User: Which surface of the target, an RNA-binding S4 domain-containing protein from a candidate division Zixibacteria bacterium, does this nanobody cover?

Target: MRIDDYLSTVFLIKRRTVAKDWIQAGKVRLNGGRTKPGHDVNAGDLIEIYYKNHKLKVEVLEVPGKSIPKAQAENYYKPIEDLEV

Starting nanobody: QVQLVESGGGSVQAGGSLRLSCAASGSIDDFFIMAWFRQAPGKGREGVAVIDDDTDYADAVKGRFTISQDNAKNTLYLQMNSLKPEDTAMYYCAAQYYYLPSFESILASRSTYWGQGTQVTVSS

Predicted complex (target, then binder):
Amino acid sequence: MRIDDYLSTVFLIKRRTVAKDWIQAGKVRLNGGRTKPGHDVNAGDLIEIYYKNHKLKVEVLEVPGKSIPKAQAENYYKPIEDLEV
Amino acid sequence: QVQLVESGGGSVQAGGSLRLSCAASGSIDDFFIMAWFRQAPGKGREGVAVIDDDTDYADAVKGRFTISQDNAKNTLYLQMNSLKPEDTAMYYCAAQYYYLPSFESILASRSTYWGQGTQVTVSS
């Protein structure tokens, strides 16, 4: 699954188009490096998201096959770090 | 910094209505969650209403309060009908970029953005 699709599918960023824009703006890191919207995500990957004034770092637990219920979102990633920046 | 500015608070008699507004300095459409919380004197901050692609409400306000948002105006609303003295509190706008499953998790998260609050006072 592409990282832009993953981030929206697990409700870390509201929409895939917003996820794509943020990745292209350098607001998302994959395993410590810059990434592209089309990069595949795998279980064990580390994703950092630079929201305005906050950084969230998550570990990918599972990559969903398709859309998931919001109530299951936390089954797919584990927060590692949540800092004001 | 994200700025959220509440307005529309005031004093009203029991049974009355108020409409709160929360203006955002950026696009509220980027936030996954917008919410209203409240804090009465001497009490903790508690959830009132939340909107994402659905809406949910605290039991105490169901059927009386309605949350809505206007993305074109970057504004979140709380329509408050049939107000009671126990609704007296400072009301806060909250925003969150990602999904959290409960009012408690939104309140506890360090990544939740908060407004300064607007006072609502309901007289008997």

Advisor: It covers a hydrophobic patch around target F11, L12, Y51 and L56, bordered by charged residues including K14, K52, K70 and E74. CDR3 lies across the patch, while acidic residues in CDR1 and CDR2 meet target K14 and K70. Numbering is sequential along each chain, without an antibody scheme. All structures and binding effects here are computed from modelled interfaces, not measured.

User: Would D30T in the binder be a gain or a loss for binding?

Advisor: Neither, by prediction. In CDR1, D30 only grazes target K14 and V18, and threonine still brushes K14. The salt bridge from binder D29 to target K14 disappears without evident cost. The starting design remains the current lead.

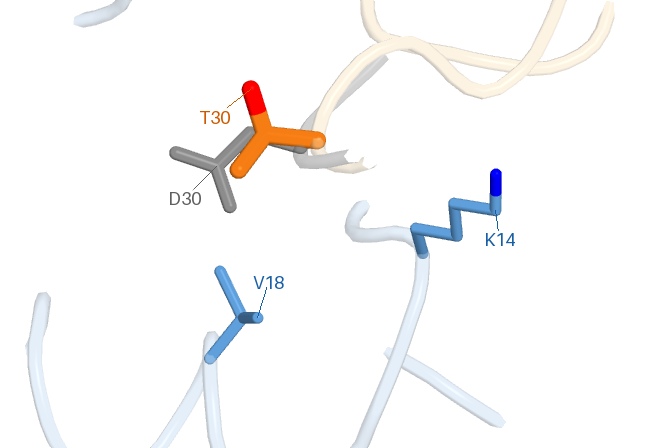
D30T beside target K14 and V18, with the old side chain gray, the new one orange and target residues blue. These views use one predicted model apiece and draw its polar contacts as dashes; the text counts only contacts that most of the models share.

User: Is binding lost with Y97P/P101G/R110N?

Advisor: Yes, predicted binding declines sharply. In CDR3, Y97 rests against target W22, Y51 and K52, P101 meets target E74, and R110 skims target H54 and D82. The mutant has no reliable pose. Moving a proline and adding a glycine could reshape the loop, but the edits cannot be judged separately.

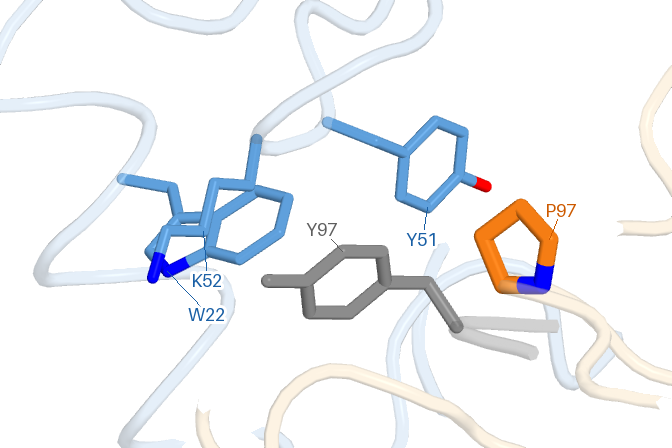
Y97P with target W22, Y51 and K52.

User: Assess whether D53E/D54Y/Y97F damages binding.

Advisor: It does; modelled binding suffers. In CDR2, E53 keeps the salt bridge to target K70, but Y54 gives up the one D54 makes. F97 retains the tyrosine's packing partners, while binder Y113 loses its hydrogen bond to the backbone of target K52. Any of the edits could contribute.

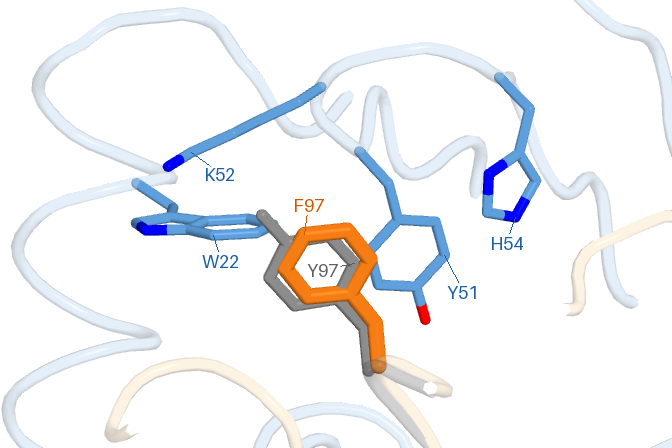
Y97F with target W22, Y51, K52 and H54.

User: Verdict on S105R?

Advisor: Beneficial, in the prediction. S105 in CDR3 has no lasting contact with the target, whereas the long, positive arginine forms a salt bridge with E74 on a target helix. That seems to outweigh the packing that binder F32 and D52 lose against target K70. This mutant becomes the current lead.

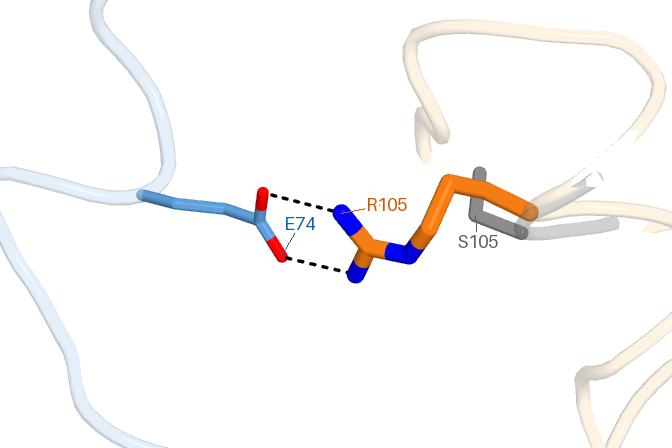
S105R with target E74.

User: Would Y97L help or hurt?

Advisor: It is predicted to hurt badly. Binder Y97 lies against target W22 and Y51, and with leucine no dependable pose emerges. Leucine is hydrophobic, but it lacks the tyrosine's flat ring, reach and hydroxyl, any of which might matter beside these aromatic residues.

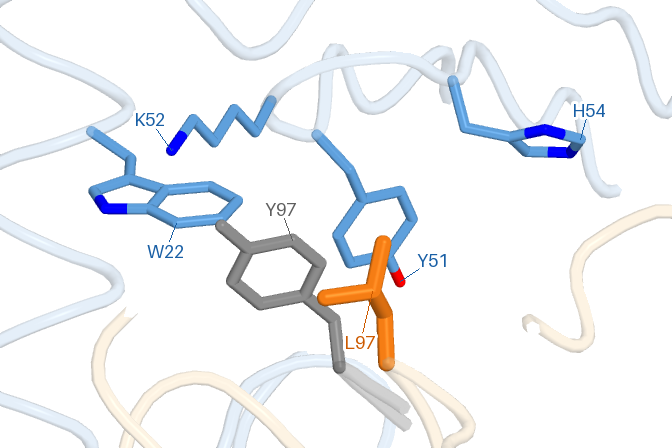
Y97L with target W22, Y51, K52 and H54.

User: Is binding lost with D30G/F32Y/P101I?

Advisor: Yes, computed binding falls steeply. G30 barely reaches target K14, Y32 keeps the phenylalanine's packing on target F11 and K14, and I101 trades a glancing contact with target E74 for packing on A71. Binder D29 loses its salt bridge to K14, but that also happens harmlessly with D30T. The contacts leave the size of this loss unexplained.

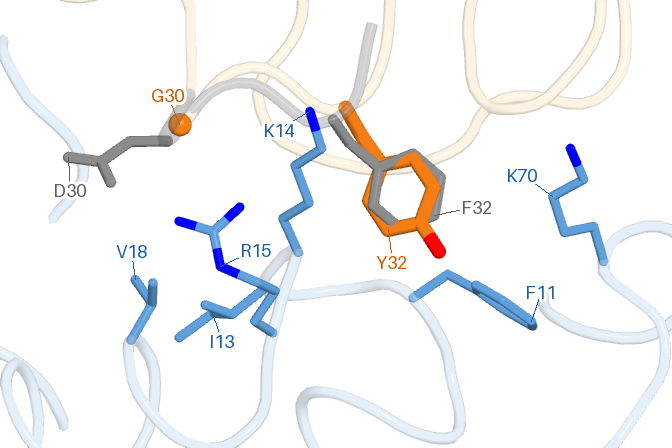
F32Y and D30G with target F11, K14, R15 and V18.

User: Assess whether Y113I damages binding.

Advisor: It doesn't; predicted binding improves. At the end of CDR3, Y113 hydrogen-bonds to the backbone of target K52, while isoleucine packs against neighbouring N53 instead. Binder Q1 gains a hydrogen bond to the backbone of target V85, and binder F32 picks up target I13, so the benefit may come from a wider resettling. The current lead now carries S105R/Y113I.

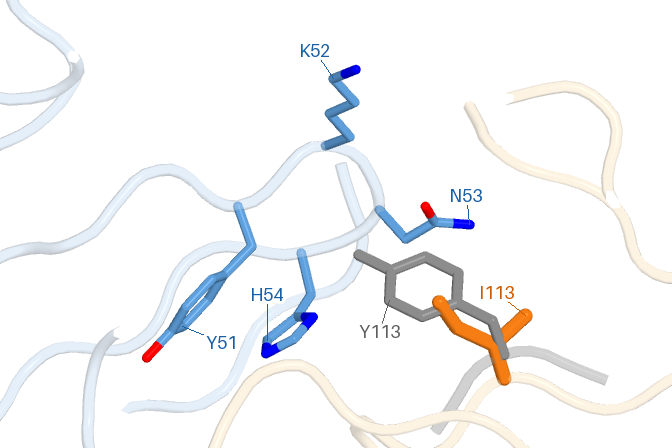
Y113I with target Y51, K52, N53 and H54.

User: Verdict on D30E/D53E/Y99D?

Advisor: Strongly detrimental in the model, which finds no convincing pose. Binder D30 and D53 touch the target only lightly, but Y99 in CDR3 packs against target F11 and K70 and shares a backbone hydrogen bond with F11. Putting a short, charged side chain beside F11 is a plausible culprit, though it is not isolated.

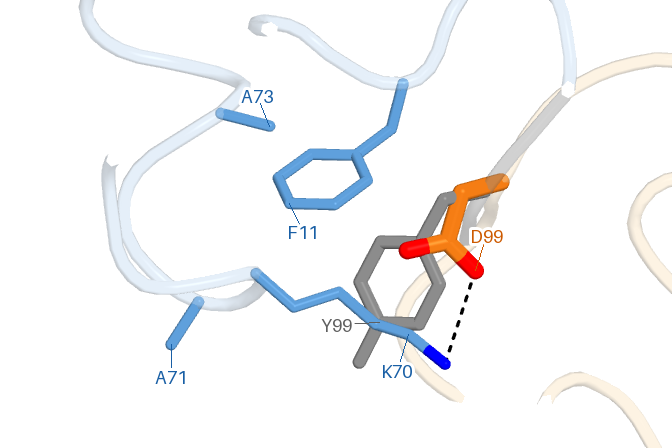
Y99D with target F11, K70, A71 and A73.

User: Would Y99F/A108G/I113Y be a gain or a loss?

Advisor: A predicted gain. F99 keeps the backbone bond to target F11 and the packing on F11 and K70, so the hydroxyl looks dispensable. Binder position 108 makes no stable contact before or after. The restored Y113 takes on a new role, hydrogen-bonding to target H54 and packing against H54 and E84.

Elsewhere, binder V2 shifts its backbone hydrogen bond from target N53 to E84, binder D30 meets target K52, and binder Y97 meets target H54, while binder Q1 loses its hold. No single edit can take the credit. All three pass into the current lead, alongside S105R.

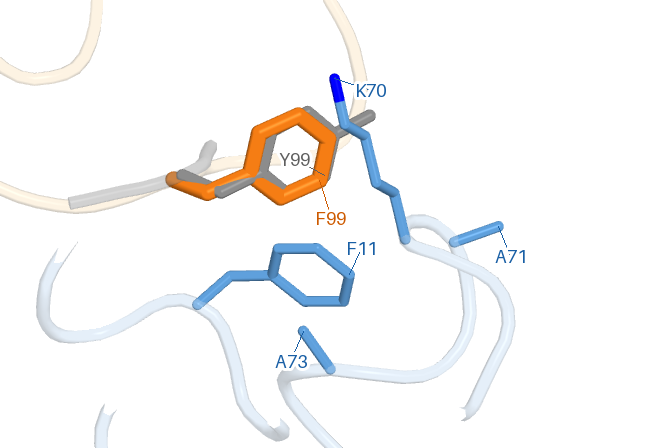
Y99F with target F11, K70, A71 and A73.

User: Is binding lost with L107A?

Advisor: No, it is expected to be preserved. Neither leucine nor alanine at this CDR3 position holds a contact with the target, which probably explains the tolerance. With nothing gained, the current lead keeps L107.

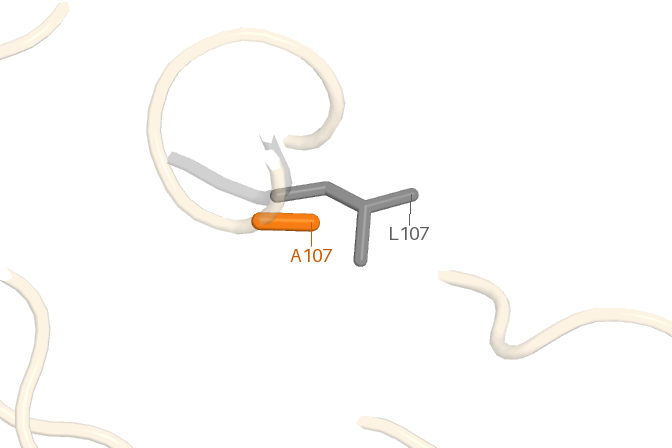
L107A, with no target residue near enough to draw.

User: Assess whether S111A damages binding.

Advisor: It does; predicted binding suffers greatly. In the current lead, S111 of CDR3 hydrogen-bonds to D82 on a target strand. Alanine has no hydroxyl to offer and packs on target H54 instead. The hydrogen bonds from binder Y98 to target D82 and from binder V2 to target E84 also vanish, suggesting that the serine steadies a larger polar network.

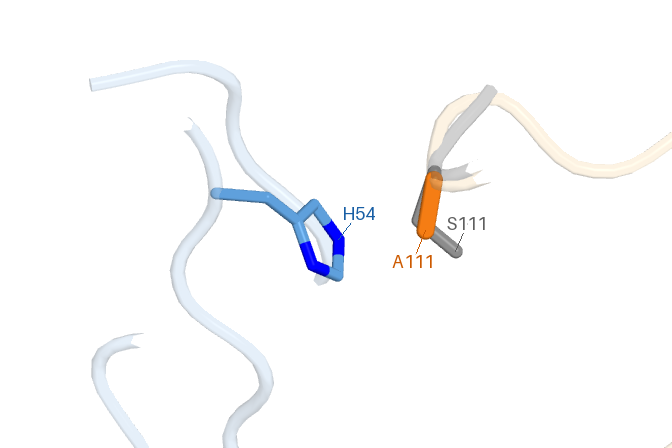
S111A near target H54, with the old binder overlaid on the new pose.

User: Verdict on F31L/Y98L/F99S?

Advisor: Severely detrimental, by prediction, with no trustworthy pose. F31 in CDR1 only brushes target K14. In CDR3, however, Y98 packs against target L12, Y51 and L56 and hydrogen-bonds to D82, while F99 covers target F11. Removing both rings probably strips the hydrophobic centre of the interface, though each edit's share is unknown.

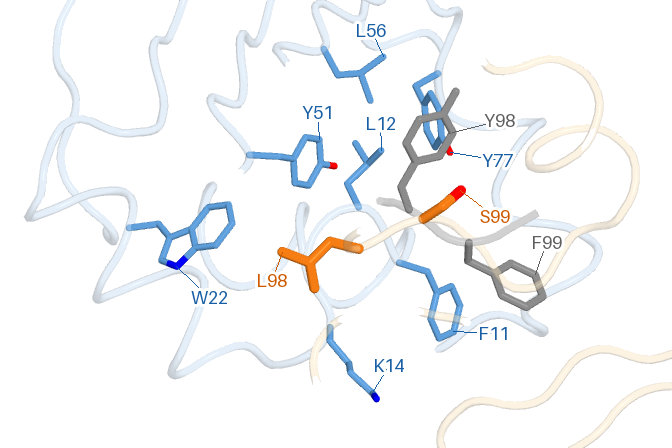
Y98L and F99S with target F11, L12, Y51 and L56.

User: Would L100T be a gain or a loss?

Advisor: A large computed loss. L100 in CDR3 hardly touches target E74, and threonine makes no sustained contact, so direct contacts explain little. Binder D29 gains salt bridges to target K14 and R15, but binder V2, D30 and Y97 let go of target E84, K52 and H54, respectively. Leucine may support the loop shape that holds those contacts in place.

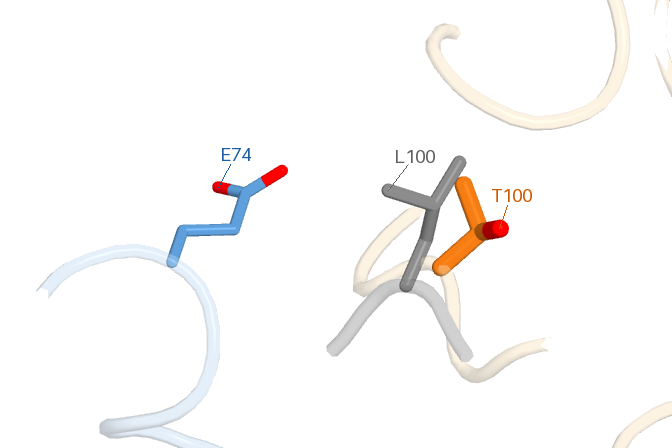
L100T with target E74.

User: Is binding lost with Y98N/S111D/Y113D?

Advisor: Yes, modelled binding drops drastically, and no credible pose remains. Binder Y98 and S111 both hydrogen-bond to target D82, and binder Y113 sits against target H54 and E84. The mutant removes two rings and introduces negative charges where those target acids lie. Lost packing and repulsion may both contribute.

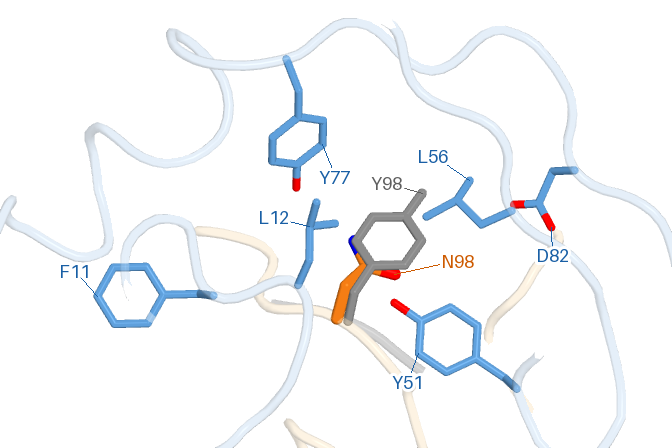
Y98N with target L12, Y51, L56 and D82.

User: Assess whether D30W damages binding.

Advisor: It does, and the predicted damage is large. Binder D30 leans on target K52, whereas tryptophan packs on target W22, and the backbone bond from binder V2 to target E84 is lost. Threonine is tolerated here in the starting design, so the trouble may be the bulky ring disturbing the current lead's fit.

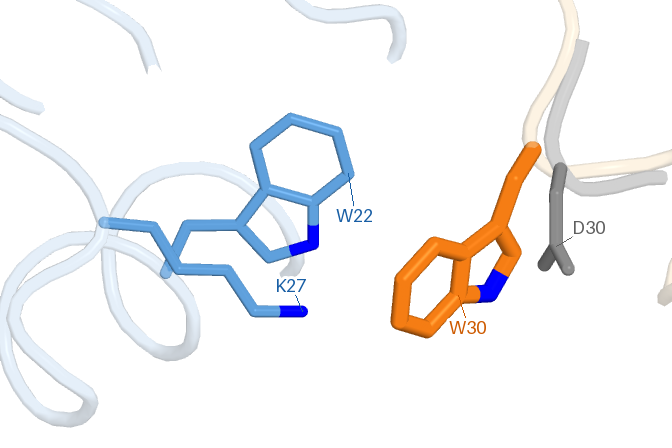
D30W near target W22 and K27, with the old binder overlaid on the new pose.

User: Verdict on Y97F by itself?

Advisor: Highly detrimental, as modelled. Binder Y97 packs on target Y51 and H54, but with phenylalanine the pose moves and the ring meets target W22, Y51 and K52. Binder V2 loses target E84 and binder D29 regains target K14, much as in the starting arrangement. The hydroxyl seems to favor the current lead's pose, although no hydrogen bond from it is evident.

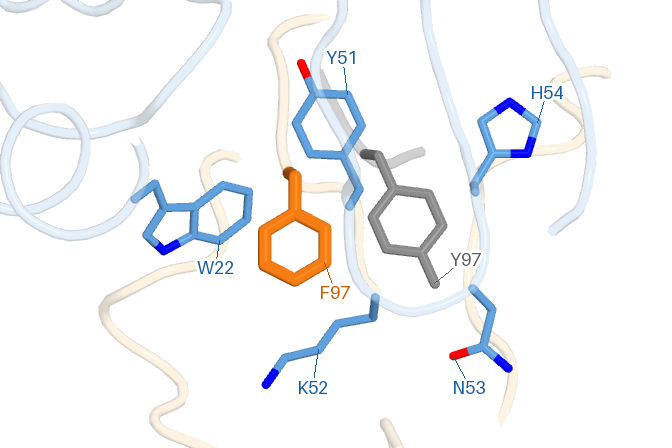
Y97F with target W22, Y51, K52 and H54.

User: Which design comes out best overall?

Advisor: The one carrying S105R/Y99F/A108G, with position 113 back to tyrosine. Its interface is modelled with confidence, and it is predicted to bind far better than the start.

Final nanobody: QVQLVESGGGSVQAGGSLRLSCAASGSIDDFFIMAWFRQAPGKGREGVAVIDDDTDYADAVKGRFTISQDNAKNTLYLQMNSLKPEDTAMYYCAAQYYFLPSFERILGSRSTYWGQGTQVTVSS

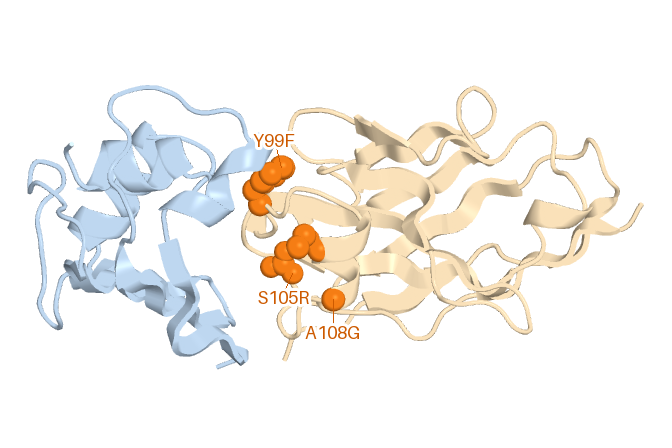
The whole final complex, with the target pale blue, the binder pale orange and side chains that differ from the start as orange spheres.

User: What does this target want from a binder?

Advisor: The predictions favor an aromatic CDR3 core: tyrosine at 97 against target Y51 and H54, tyrosine at 98 against target L12, Y51 and L56, and phenylalanine or tyrosine at 99 against target F11 and K70. Binder F32 extends this packing to target I13 and K14.

Around that core, they favor complementary polar groups. Binder R105 pairs with target E74, binder D52 with target K70, and the hydroxyls of binder Y98 and S111 with target D82. The best binder residue at 113 appears to depend on context: isoleucine helps earlier, while tyrosine engages target H54 and E84 in the final pose.

The predictions argue against removing the hydroxyl at binder 97 or 111, placing tryptophan at 30, or replacing L100 with threonine, despite its slight contact. Mutants that shrink the central rings or add acids near target D82 and E84 also fare poorly, though those with acids carry several edits at once. The modelled interface is best served by keeping its rings and the polar network around them together.